# Substitutions in an antibody Fv against a Methylobacterium NlpC/P60 family protein

Target, an NlpC/P60 family protein from Methylobacterium: MTDPAAYVSARQGRPYTDTEHCWWLVREAQRDLFGRDVPAVLIAGALNARALVRAFHGHAERRNWRQTARPEHGAIVLMHKPGAHARAIHAGIYLALDGGGVFHTDTDHGVTFDGLFELSVRNWRAEFYVPLP

Starting Fv, numbered sequentially along each chain: VH: EVKLQQSGAELARPGTSVKLSCKASGYTFTYFTIQWIKQRPGQGLEWIGAVSAGAGYTRFSQKFKGKATLTADKSSSTAYMQLSSLSSEDSAVYFCARHQPLEPRSSGYAFAYWGQGTSVTVSA VL: DIVMTQSQKFMSTSIGDRVSITCKASQNINKYLAWYQQKPGQSPKLLIYSASNRNTGVPDRFIGSESGTDFTLTISNMQSEDLADYFCQQLISSSSAFGAGTKLELK

Nothing was measured here; all structures and effects on binding are computed predictions.

## VH Thr33Ala

VH Thr33Ala came out ahead in the prediction. In CDR-H1, threonine had packed against the target's Val121, whereas alanine kept no lasting contact. Other contacts rearranged: VH His99 lost its hydrogen bond to the Val121 backbone, while VH Leu102 met target Lys81 and VL Tyr32 bonded to target Asp114. The smaller residue may have let the loops settle differently. This variant became the parent sequence.

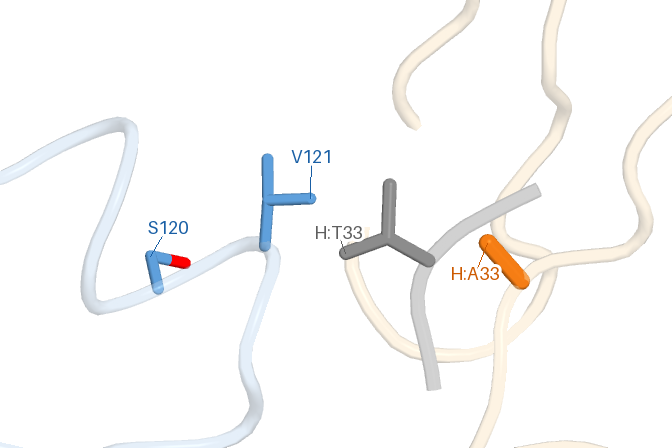
VH Thr33Ala beside target Ser120 and Val121, with the old side chain gray, the new one orange and target residues blue. The close-ups each come from a single predicted structure, whose polar contacts are dashed; the discussion ignores those that don't recur across predictions.

## VH Ser107Asn + VL Ile92Lys

Together, VH Ser107Asn + VL Ile92Lys were predicted to be advantageous. In CDR-H3, Asn107 kept serine's hydrogen bonds to target Asp106 and Trp124, adding packing on Asp106 and a backbone bond to Asp108. In CDR-L3, Lys92 retained isoleucine's backbone bond to target Arg122, reached the Phe113 backbone and formed a salt bridge with Asp114. Charge pairing offered a plausible explanation, although this variant alone could not apportion credit. Both substitutions were carried forward.

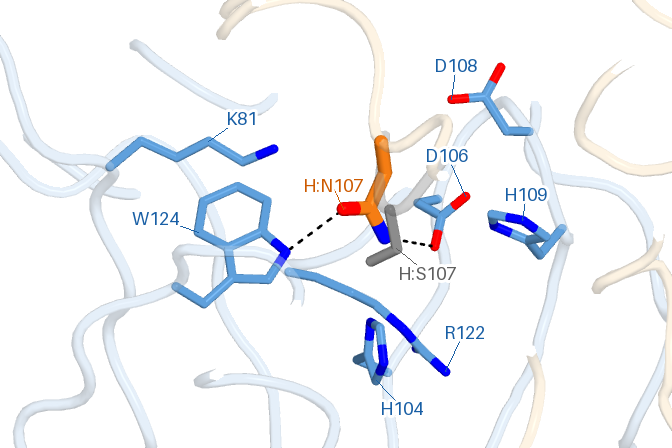
VH Ser107Asn among target residues including Asp106, Asp108 and Trp124.

## VH Ser106Gln

VH Ser106Gln was predicted to be tolerated. Serine's hydrogen bond to target Asp108 gave way to a bond from the CDR-H3 backbone to target Lys81, suggesting that the hydroxyl was dispensable. The parent sequence was kept.

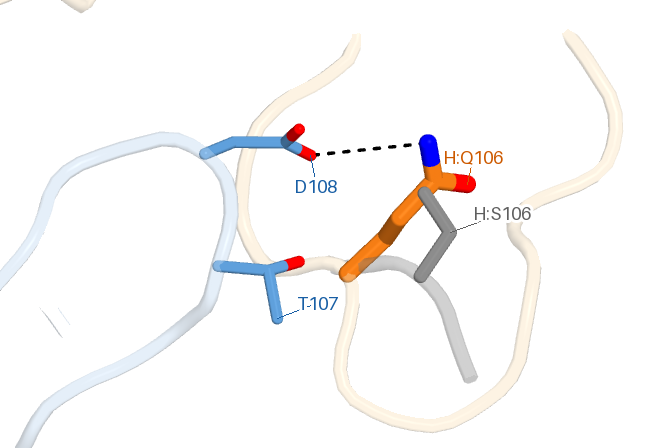
VH Ser106Gln near target Thr107 and Asp108.

## VH Tyr57Ile

The prediction was essentially unchanged by VH Tyr57Ile. This CDR-H2 tyrosine had packed on target Phe117 and Val121, and isoleucine held only Phe117. An aliphatic side chain apparently sufficed against this hydrophobic patch, but Tyr57 stayed.

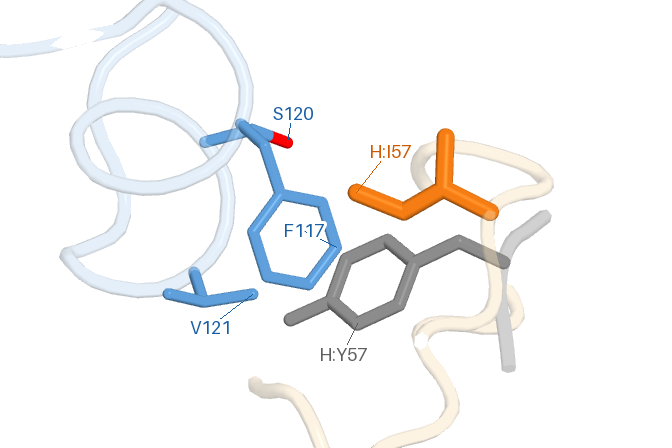
VH Tyr57Ile beside target Phe117, Ser120 and Val121.

## VH Asn107Ser

The reversion VH Asn107Ser came out level with the parent sequence. Serine preserved the hydrogen bonds to target Asp106 and Trp124, losing the backbone bond to Asp108. Since either polar residue served, VL Lys92 probably supplied most of the earlier joint gain. Asn107 was retained.

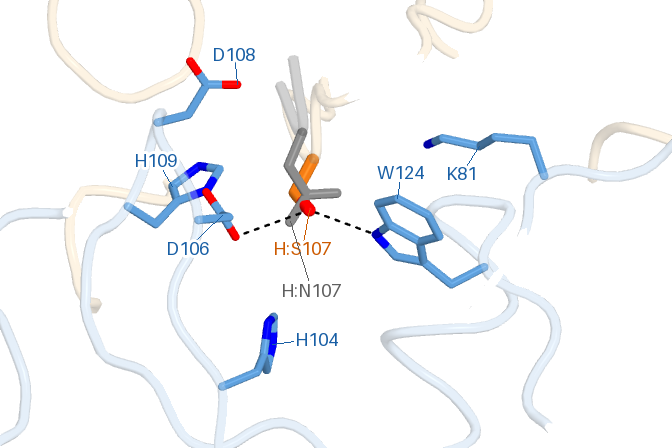
VH Asn107Ser near target Asp106, Asp108 and Trp124.

## VL Leu91Tyr

VL Leu91Tyr was predicted to be severely damaging. Tyrosine kept the CDR-L3 backbone bond to target Arg122 and even added a hydrogen bond to His109. However, VL Ser50 stopped packing on His109, and both VL Asn53 and the VH Gly108 backbone lost their bonds to target Asp108. The rigid ring may have crowded this loop of the target. The variant was dropped.

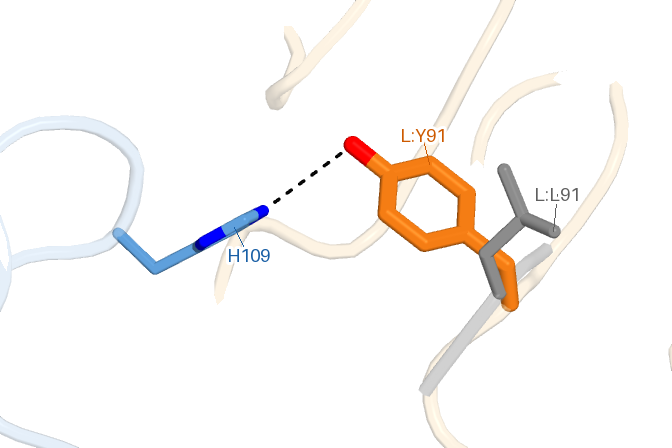
VL Leu91Tyr beside target His109.

## VH Tyr31Phe

VH Tyr31Phe made no appreciable difference to the prediction. Both CDR-H1 rings packed on target Pro82 and Gly83, with the same backbone bond to Asn123, so the hydroxyl seemed to contribute little. The parent sequence stood.

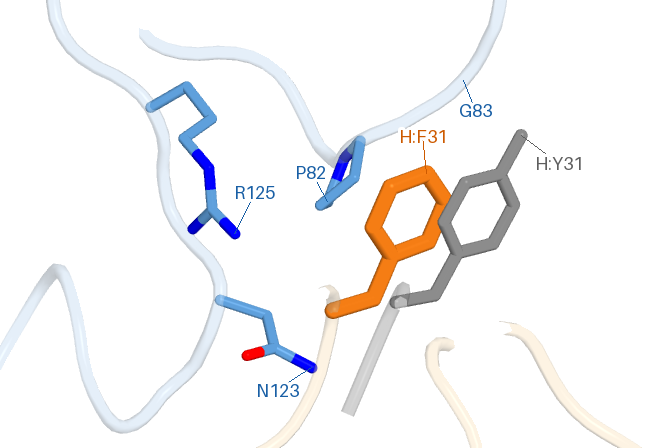
VH Tyr31Phe near target Pro82, Gly83 and Asn123.

## VL Ser50His

VL Ser50His came out behind in the prediction. In CDR-L2, serine had packed on target Asp108 and His109 and hydrogen-bonded to the latter. Histidine retained only the Asp108 packing, and nearby VL Asn53 lost its bond to that aspartate. The imidazole was probably too large for so close an approach, and serine was kept.

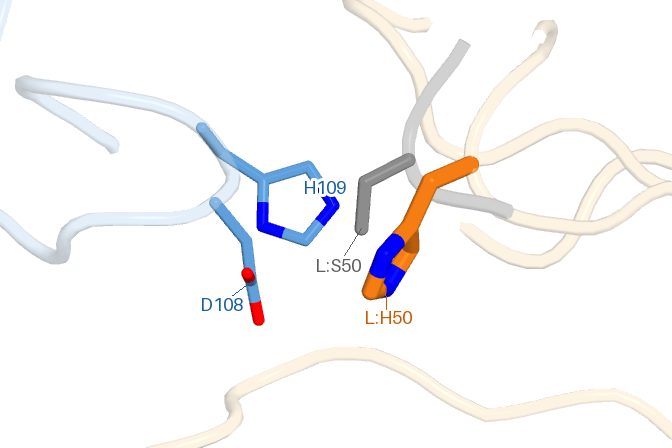
VL Ser50His beside target Asp108 and His109.

## VH His99Lys

With VH His99Lys, the design fell far behind in the prediction. This CDR-H3 histidine had only grazed target Val121, Arg122 and Asn123, yet the lysine variant yielded no reliable model of the complex. A positive charge near Arg122 or a disturbed loop could have been responsible, but the contacts could not establish the cause. His99 remained.

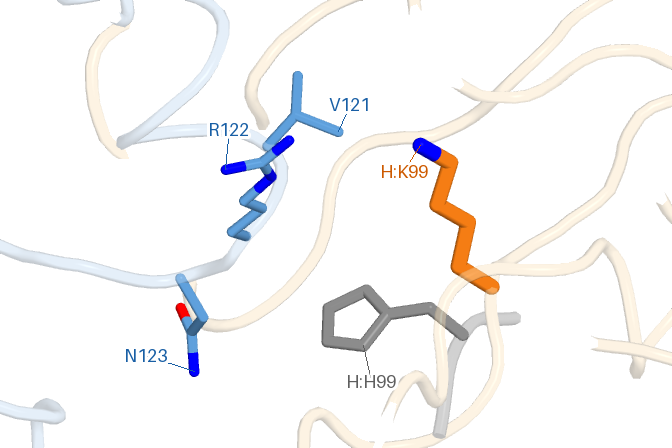
VH His99Lys near target Val121, Arg122 and Asn123.

## VH Pro104Val + VL Ser93Leu

The pair VH Pro104Val + VL Ser93Leu was predicted to be tolerated. In CDR-H3, proline's packing on target Arg50 was replaced by glancing contact with Ile89 and Trp124. In CDR-L3, leucine merely brushed target Glu118, as serine had. Neither new side chain found substantial packing, and neither was adopted.

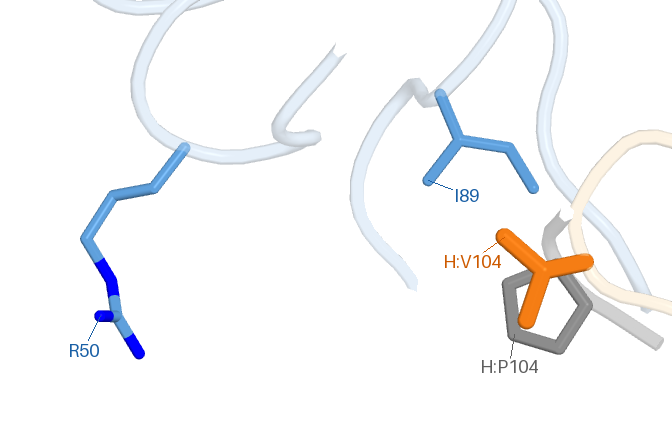
VH Pro104Val near target Arg50 and Ile89.

## VL Leu91Met

VL Leu91Met was neutral in the prediction, preserving the backbone bond to target Arg122. Flexible methionine, close to leucine in size, evidently fitted where tyrosine had not. The parent sequence kept leucine.

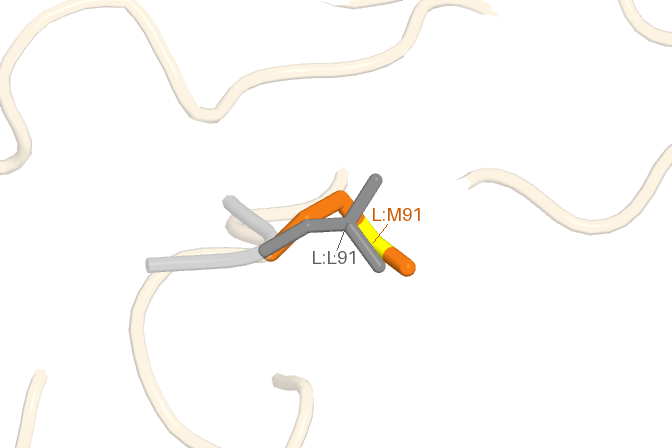
VL Leu91Met, with no target residue close enough to be drawn.

## VL Ser50Glu

VL Ser50Glu was predicted to be damaging. Glutamate maintained the packing and hydrogen bond with target His109 but lost contact with Asp108, as did VL Asn53. Repulsion between carboxylates may have contributed, though histidine's similar outcome pointed to size as the shared problem. Serine stayed.

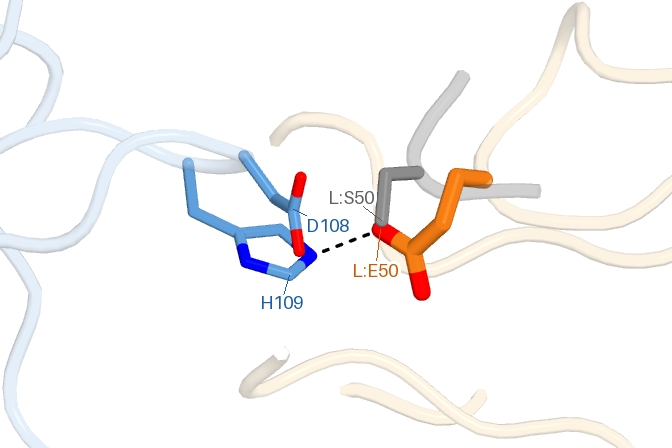
VL Ser50Glu beside target Asp108 and His109.

## VL Tyr32Phe

VL Tyr32Phe came out ahead in the prediction. The CDR-L1 ring still packed on target His109 and Arg122, but the hydrogen bonds to Thr112, Asp114 and Arg122 disappeared. Meanwhile, VH Asn107 gained a bond to Arg122, VH His99 to target Asn123, and VL Asn30 to target Gln12. Burying a hydroxyl costs desolvation, and its removal may also have freed polar groups for better partners. This variant became the parent sequence.

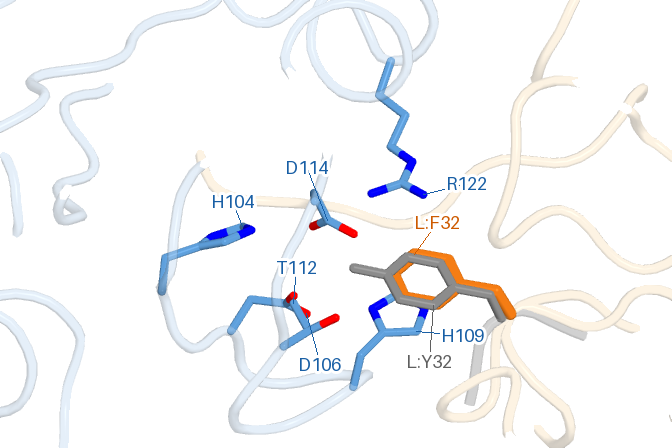
VL Tyr32Phe among target residues including His109, Thr112, Asp114 and Arg122.

## VH Ser106Trp + VL Asn30Tyr

VH Ser106Trp + VL Asn30Tyr were predicted to be highly damaging, leaving no dependable binding geometry. The Ser106 backbone had bonded to target Lys81, while Asn30 in CDR-L1 had bonded to target Gln12, Thr112 and the Val111 backbone. Either aromatic ring might have obstructed these polar contacts, and their effects could not be separated. Both were discarded.

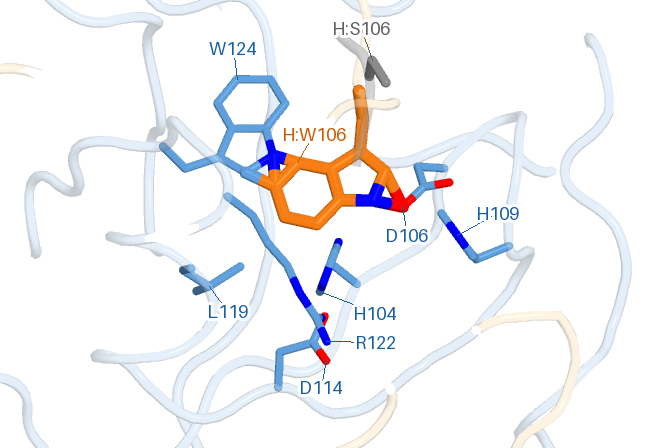
VH Ser106Trp among target residues including Asp106, Arg122 and Trp124.

## VH Glu103Gln

VH Glu103Gln left the prediction much as it was. Both CDR-H3 residues lay at the fringe of target Lys81, so the negative charge apparently mattered little. The parent sequence was retained.

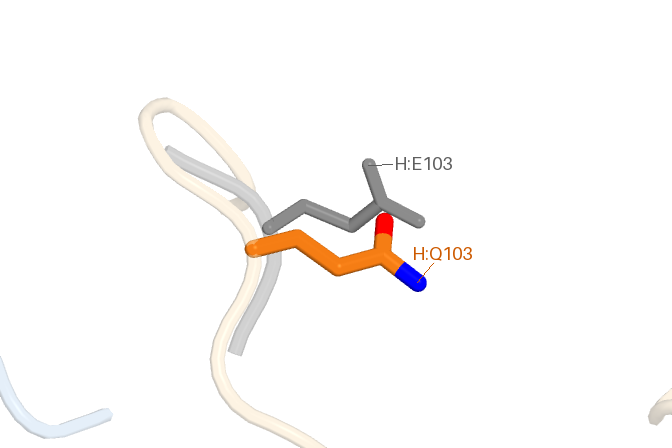
VH Glu103Gln, with no target residue near enough to be shown.

## What the target wants from a binder

The best design combined VH Thr33Ala + VH Ser107Asn + VL Tyr32Phe + VL Ile92Lys. It came out far ahead of the starting Fv in the prediction, with a confidently modelled interface.

Final sequence: VH: EVKLQQSGAELARPGTSVKLSCKASGYTFTYFAIQWIKQRPGQGLEWIGAVSAGAGYTRFSQKFKGKATLTADKSSSTAYMQLSSLSSEDSAVYFCARHQPLEPRSNGYAFAYWGQGTSVTVSA VL: DIVMTQSQKFMSTSIGDRVSITCKASQNINKFLAWYQQKPGQSPKLLIYSASNRNTGVPDRFIGSESGTDFTLTISNMQSEDLADYFCQQLKSSSSAFGAGTKLELK

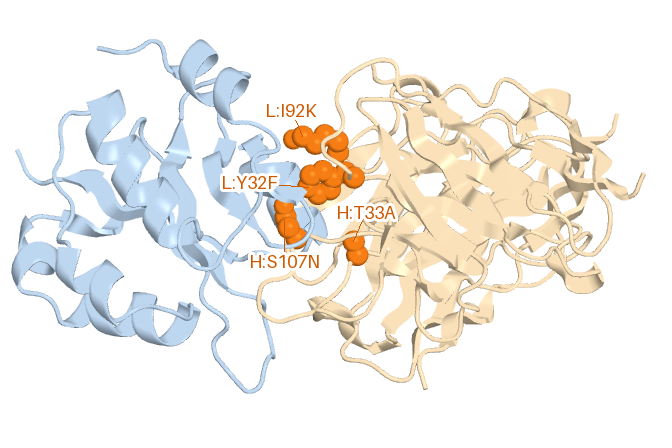
The final complex, with the target pale blue, the binder pale orange and side chains that differ from the start as orange spheres.

The predictions favored a binder that surrounded target Arg122, with VL Phe32 and VH Tyr109 packing against it and the backbone of VL 91 and 92 bonding to it. They preferred phenylalanine to tyrosine at VL 32 and supported lysine at VL 92, opposite target Asp114. Serine or asparagine suited VH 107, facing target Asp106 and Trp124.

Further out, the models accepted either ring tried at VH 31 against target Pro82 and Gly83, and tyrosine or isoleucine at VH 57 against Phe117. VL Asn30 and Ser94 supplied polar contacts around target Thr112 and Glu118, respectively. Small residues were favored at VH 33, near target Val121, and at VL 50, against Asp108 and His109, while VL 91 took leucine or methionine.

The predictions argued against histidine or glutamate at VL 50, tyrosine at VL 91, lysine at VH 99, and the pairing of VH Trp106 with VL Tyr30. An added hydrogen bond was no guarantee of better predicted binding when neighboring contacts were lost.